Client: How does a binder cover a site where greasy helical surface lies right beside charged side chains? My target is a transglycosylase SLT domain-containing protein from Acinetobacter baumannii, possibly just one domain of it.

The target sequence is: MKQFEKHGNQLIRAAREVGVDPQKVILISGLESSFIANNVSESGATGLGQFTNGTFMDRIKASKHPELQALKGKSRSEILSYRSNPRIASLALAEHIKDAEERVKNLLEQMGSTHQLH

The starting minibinder, 91 residues long, is: SEEFYRLLNEFNEAVKNGDKKKAGEILQKAIKVLDEEYANAKTKEDLRIVLSEGIKLAQAMIAAVFLGFSHLVPSLDVVLDKMEKVAKKIQ

Folding the sequences together gives this model.
Amino acid sequence: MKQFEKHGNQLIRAAREVGVDPQKVILISGLESSFIANNVSESGATGLGQFTNGTFMDRIKASKHPELQALKGKSRSEILSYRSNPRIASLALAEHIKDAEERVKNLLEQMGSTHQLH
Amino acid sequence: SEEFYRLLNEFNEAVKNGDKKKAGEILQKAIKVLDEEYANAKTKEDLRIVLSEGIKLAQAMIAAVFLGFSHLVPSLDVVLDKMEKVAKKIQ
Repeated sequence: MKQFEKHGNQLIRAAREVGVDPQKVILISGLESSFIANNVSESGATGLGQFTNGTFMDRIKASKHPELQALKGKSRSEILSYRSNPRIASLALAEHIKDAEERVKNLLEQMGSTHQLH
Repeated sequence: SEEFYRLLNEFNEAVKNGDKKKAGEILQKAIKVLDEEYANAKTKEDLRIVLSEGIKLAQAMIAAVFLGFSHLVPSLDVVLDKMEKVAKKIQ
């Protein structure tokens, strides 16, 4: 897919920087955005990560990545415009996937894991 | 509860069928059941049941997001927030 060739390396690099499986980042971006950096859905979901307004603002607020943290002081409208930036969207998507997976893993560990087969 | 697992099965079927609207509607019912079970929980065993159900819902929602149901991401964040609170009460 030609659109993948434009942004695939940024998705892969972002995934590696954040520490999440690049295949997951590529799969979600492809299914959600068709690898189009400025894709806007019917619901307003935008960019390679197809972030809604609220979800993206929350991601930026919570982010540990320096490039995402740099956005925190900007206006809401300026922050949201970064959803179409391929580098920023790739980092945000990768970080959101990693966070969700880690949260489930942590909850499973707190519940005492899969040893219920005893 | 039996009601929760019925809703979870219905959610997974709606996702399999590509029905975004139905999946979203069933999801909200499942979250409501979790909220009611949490509100009625009296023992740590009750809370463990709620946590187990919530984790299974979160896992199903993550799988659905991987299948193109990204509109569920805000609800996924909410479910995870709730289950983290439940887990703290068990400890």

Consultant: It has to bury the nonpolar patches while giving the charges partners. On binder helix 3, L51, I55, Q59 and I62 follow the target's surface from M111 back to A100, and F66 meets target K24 and I28. On helix 4, D81 and E84 form salt bridges with target R103. All structures and outcomes here are computed, and none is confirmed by experiment.

Client: What does I90L do, at the end of helix 4?

Consultant: Computed binding stays about level. Neither isomer holds a steady contact with the target in this comparison. Binder R48 picks up target T114, without evident benefit, so the starting design remains the baseline.

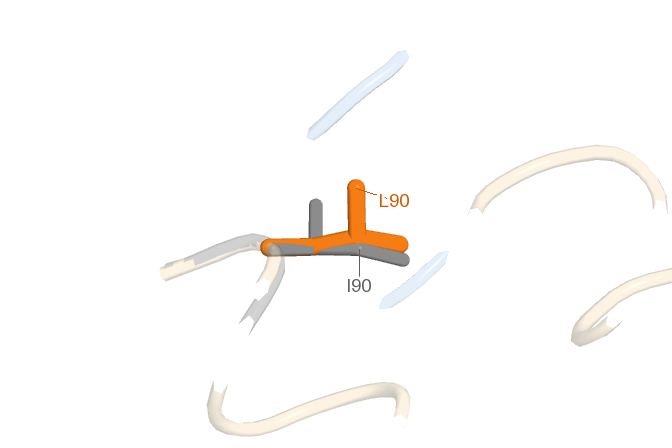
Binder substitution I90L, old side chain gray and new orange; target residues, blue in close-ups, are too distant to appear here. In every panel, a dashed line is a polar contact in that particular model; only those that persist from model to model count as bonds in the text.

Client: And F66M, on helix 3?

Consultant: This variant is predicted to bind better and becomes the baseline. Methionine keeps the phenylalanine's contacts with target K24 and I28 and also reaches target I97 and E101, while binder I62 gains contact with E101 too. A flexible chain may fit between these target helices more easily than a rigid ring.

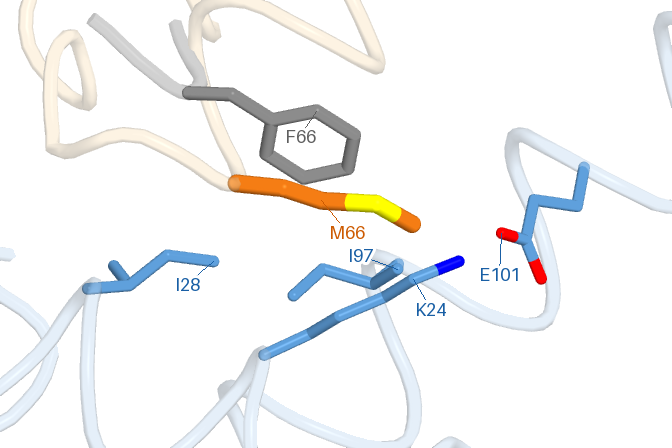
F66M with target K24, I28, I97 and E101.

Client: How about D81Y, on helix 4?

Consultant: There is little change in computed binding, so D81 stays. The aspartate's salt bridge to target R103 gives way to a glancing touch from tyrosine, and binder I90 loses contact with target T114. That bridge seems dispensable, perhaps because binder E84 also pairs with the arginine.

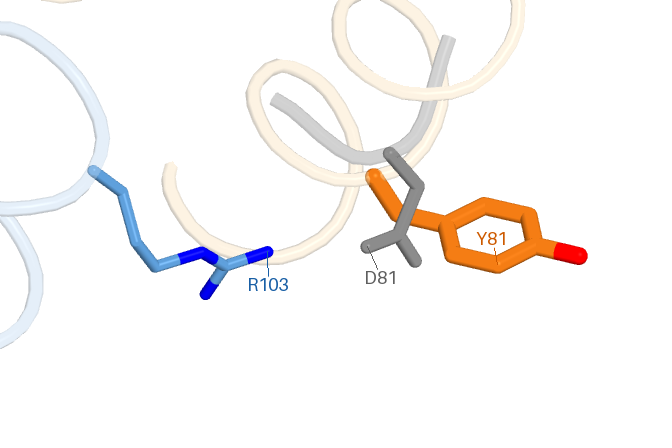
D81Y with target R103.

Client: What happens with G68I, in the loop between helices 3 and 4?

Consultant: Computed binding goes down sharply, and the glycine is kept. It only brushes target I28, L31 and E32, but with isoleucine the binder cannot be placed reliably, so there are no new contacts to read. The turn may need backbone angles that favor glycine, or may lack room for a branched side chain.

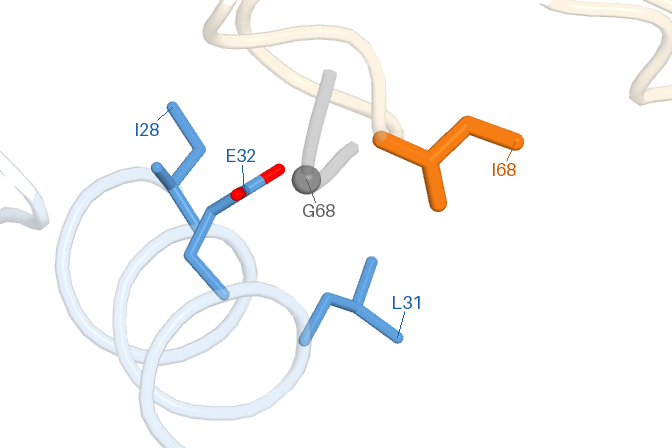
G68I with target I28, L31 and E32.

Client: What about Q91T, at the binder's C-terminus?

Consultant: It is predicted to bind about as well as the baseline, which stands. Glutamine grazes target Q110, S113 and T114, whereas threonine finds no lasting partner. Those light terminal contacts probably contribute little.

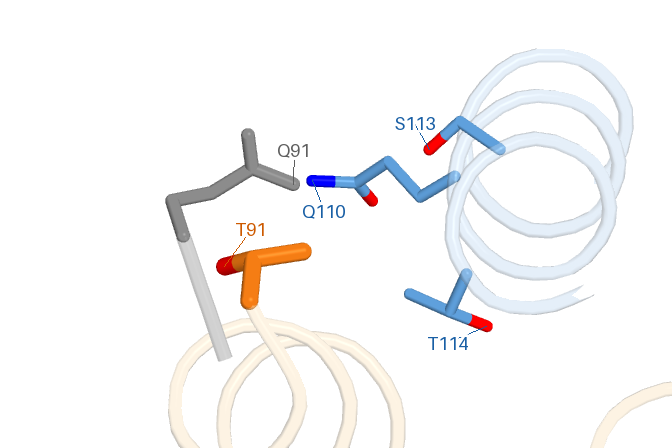
Q91T with target Q110, S113 and T114.

Client: And V73W, on helix 4?

Consultant: Computed binding goes up, and W73 joins M66 in the baseline. Valine rests against target H96, while tryptophan extends across H96, I97 and A100, so its broad ring plausibly buries surface that valine cannot reach. Binder D77 also trades its hydrogen bond to target H96 for a salt bridge with target R103, which may contribute. Binder I62 loses its contact with target E101.

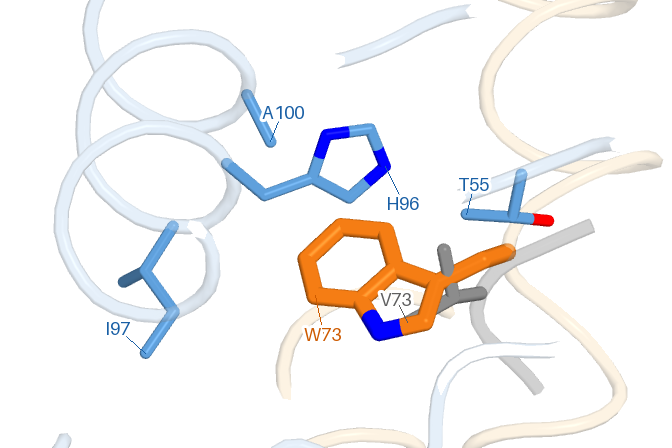
V73W with target T55, H96, I97 and A100.

Client: What does S70G do, near the start of that helix?

Consultant: The variant is predicted to bind better, so G70 is carried forward. In the baseline, serine lies against target E32, which takes a hydrogen bond from the backbone of binder F69. After the substitution, the backbone of G70 makes that bond instead. Removing the side chain may let the carboxylate sit more comfortably at the helix start, where backbone NH groups are free.

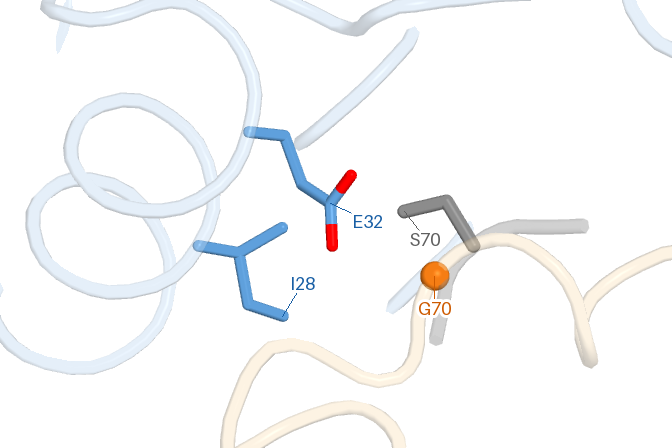
S70G with target I28 and E32.

Client: How does Y38E fare, on helix 2?

Consultant: Computed binding is essentially unchanged, and Y38 stays. Neither the ring nor the acid has a steady target contact, which probably explains why so large a chemical change matters so little.

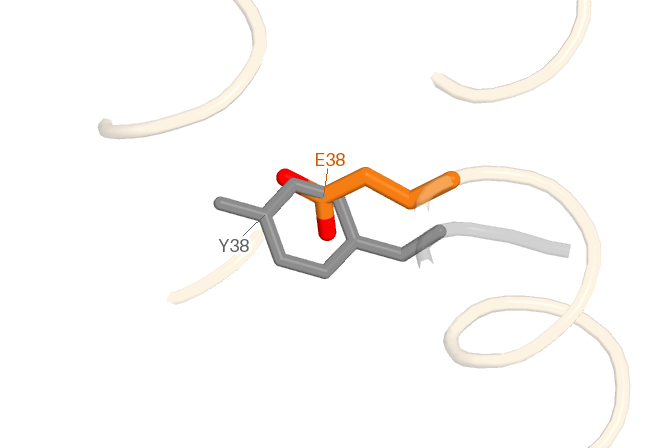
Y38E, with no target residue close enough to draw.

Client: What about W73N+D81Q+E84Q, all on helix 4?

Consultant: That variant is predicted to bind far worse and is set aside. It removes the ring covering target H96, I97 and A100 and neutralizes the acids at binder positions 81 and 84 that pair with target R103. No dependable arrangement of the complex emerges. Losing nonpolar burial and charge pairing together is a plausible cause, but the blame cannot be divided among the substitutions.

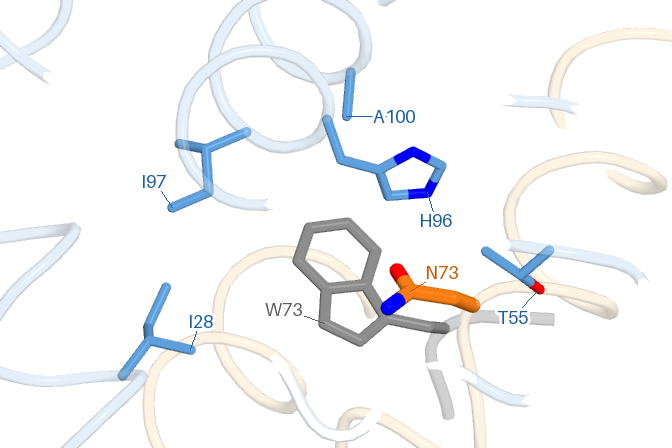
W73N with target I28, T55, H96, I97 and A100.

Client: And A39K, on helix 2?

Consultant: It leaves computed binding about where it is, and the baseline holds. Alanine has no steady partner on the target, and the longer, positively charged lysine finds none either.

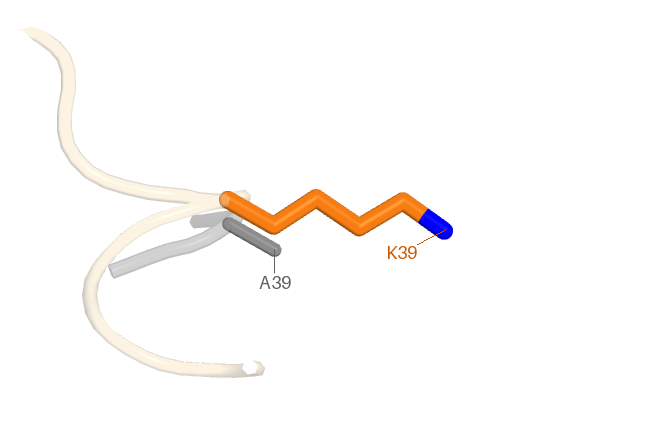
A39K, with no target residue near enough to show.

Client: What does R48S do, on helix 3?

Consultant: Predicted binding hardly moves, so R48 remains. Arginine only skims target T114 here, and the short serine makes no persistent contact. There seems to be little to lose at this edge of the site.

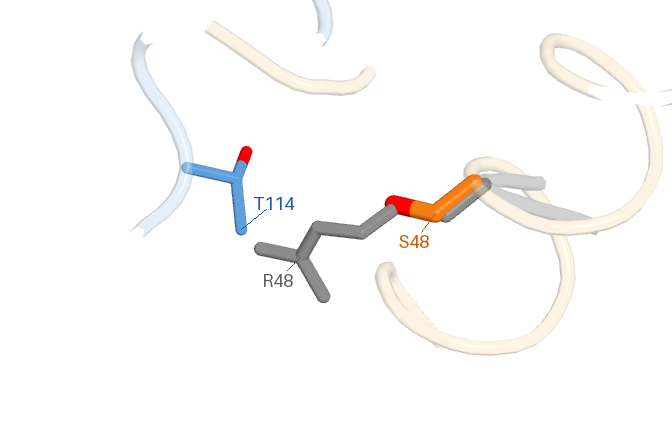
R48S with target T114.

Client: How about V65I+L67K+P74D, spanning helices 3 and 4?

Consultant: Together they make computed binding go up, and all enter the baseline. Binder I65 settles against target I28, which valine only grazes. Binder D74 forms a hydrogen bond to target T55, where proline offers just a faint touch. Binder K67, like the leucine, merely brushes target L31. Meanwhile binder W73 and L80 lose contact with target A100. The fuller packing and the new hydrogen bond are both reasonable explanations, but no variant separates them.

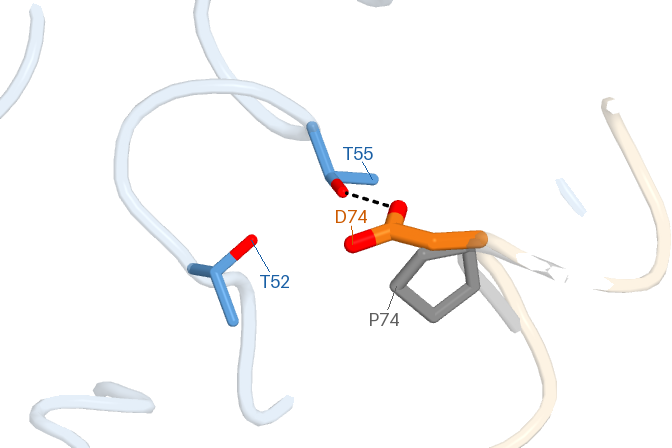
P74D with target T52 and T55.

Client: And A58S, in helix 3?

Consultant: This one is predicted to bind much like the baseline and is not adopted. Both small side chains sit at the fringe of target V104, and the hydroxyl gains no hydrogen bond to the target. Binder W73 regains target A100, with no clear payoff.

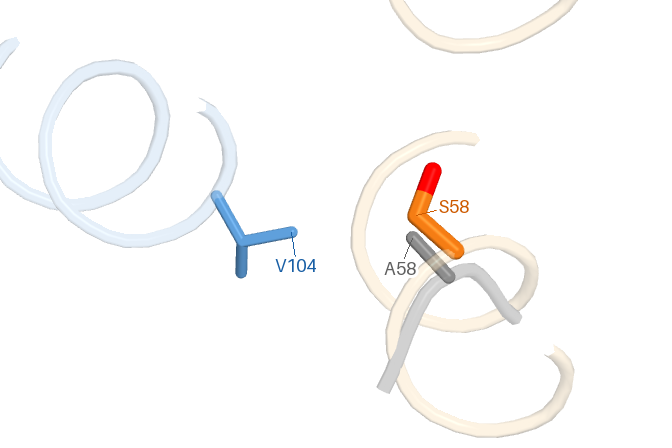
A58S with target V104.

Client: What happens with V33I+R48K+W73I, on helices 2, 3 and 4?

Consultant: Computed binding goes down a long way, so the baseline stands. Binder position 33 stays out of steady contact, and K48 lies against target T114 as the baseline arginine now does. But I73 only grazes target T55 and H96, where tryptophan covers H96 and I97.

Elsewhere, binder D77 swaps its salt bridge with target R103 for a hydrogen bond to H96, and binder I62 and A87 lose target A100 and Q110, respectively. A new hydrogen bond from binder D74 to target T52 and contact between binder L80 and target A100 do not compensate. Losing the tryptophan is the likeliest cause, given V73W, although this variant does not isolate it.

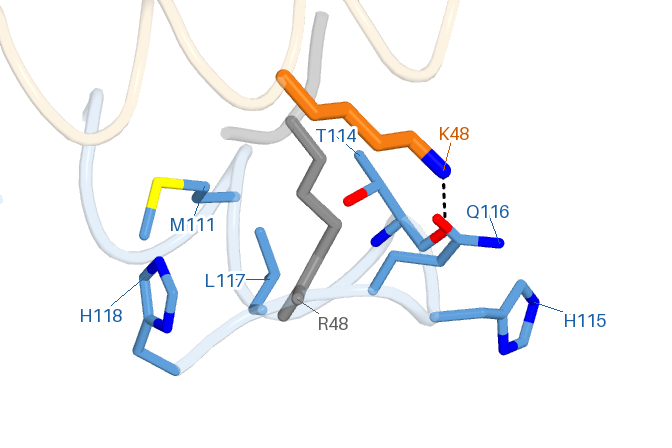
R48K with target M111, T114, H115, Q116, L117 and H118.

Client: What about L80F, in the middle of helix 4?

Consultant: Computed binding is about the same, and L80 is retained. Leucine leans on target R103, whereas phenylalanine also reaches target A100, V104 and L107, and binder W73 recovers A100. The contacts do not explain why this wider coverage brings no gain.

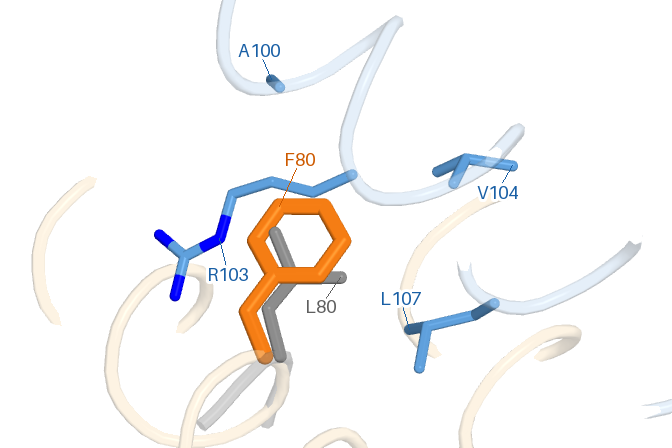
L80F with target A100, R103, V104 and L107.

Client: And R48P, early in helix 3?

Consultant: The variant is predicted to bind about equally well, leaving the baseline as it is. Proline gives up the arginine's contact with target T114, again suggesting that it matters little. Proline often disrupts helices, but may be tolerated this near the start of one.

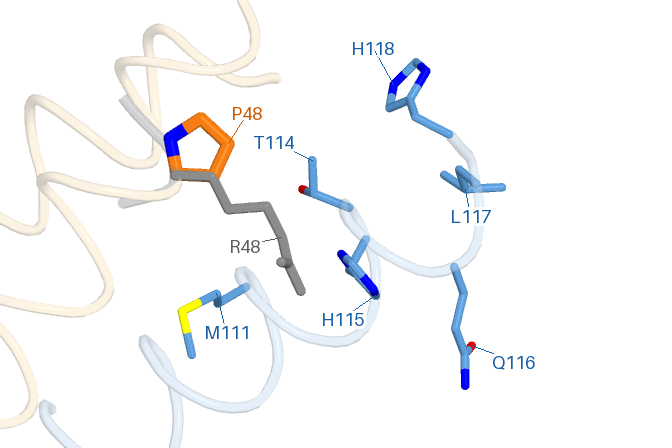
R48P with target M111, T114, H115, Q116, L117 and H118.

Client: How does I55T fare, further along that binder helix?

Consultant: No real shift appears in computed binding, and I55 stays. Isoleucine contacts target L107, L108 and M111, and the smaller, more polar threonine keeps L108 and M111. Binder I62 gains target V104 and binder W73 gains target A100, while binder A87 loses target Q110. Threonine's similar branched shape may preserve enough of the fit.

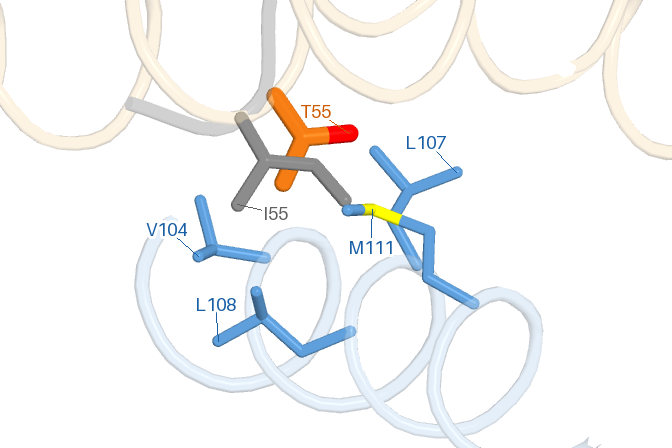
Binder I55T with target V104, L107, L108 and M111.

Client: What does G24K do, on binder helix 2?

Consultant: Computed binding holds steady, and the substitution is not kept. Neither glycine nor lysine engages the target in a lasting way, so the added charge appears irrelevant to the interface.

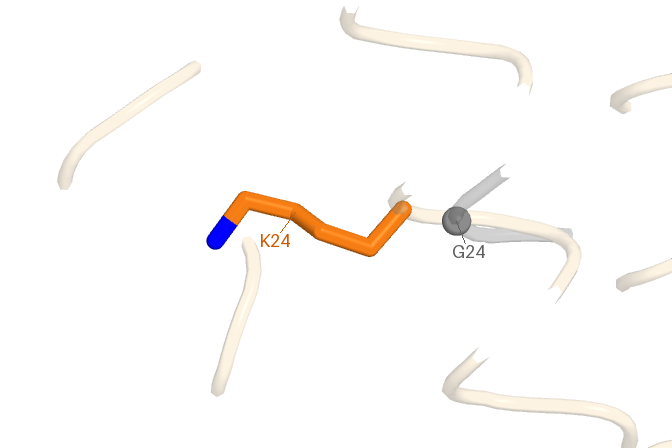
Binder G24K, with no target residue close enough to draw.

Client: Which design comes out best overall?

Consultant: The one carrying V65I+F66M+L67K+S70G+V73W+P74D. It is predicted to bind far better than the start, and its interface is modelled with confidence.

Its sequence is: SEEFYRLLNEFNEAVKNGDKKKAGEILQKAIKVLDEEYANAKTKEDLRIVLSEGIKLAQAMIAAIMKGFGHLWDSLDVVLDKMEKVAKKIQ

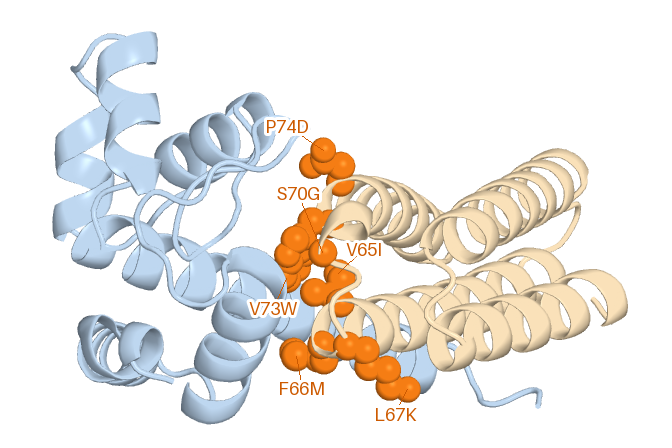
The whole final complex, with the target pale blue, the binder pale orange and side chains that differ from the start as orange spheres.

Client: So what does this target want from a binder?

Consultant: The predictions favor a close fit around the turn between binder helices 3 and 4, where the gains cluster. That means a broad aromatic at 73 against target H96 and I97, a flexible nonpolar chain at 66 against target K24 and I28, and glycine at 70 offering its backbone to target E32. Binder I65 against target I28 and D74 bonded to target T55 are favored as a set with K67.

Further along, binder L51, I55, Q59, I62 and M83 cover the target's nonpolar stripe from A100 to M111, while binder L80 and the acids D77, D81 and E84 surround target R103. This region tolerates some single substitutions, but a larger ring at 80 adds no predicted binding, nor do the single changes on helix 2, at 48 or at the C-terminus. The predictions argue against a bulky branched residue in place of binder G68, and against combinations that replace W73 with a smaller side chain, whether or not the acids facing target R103 are kept.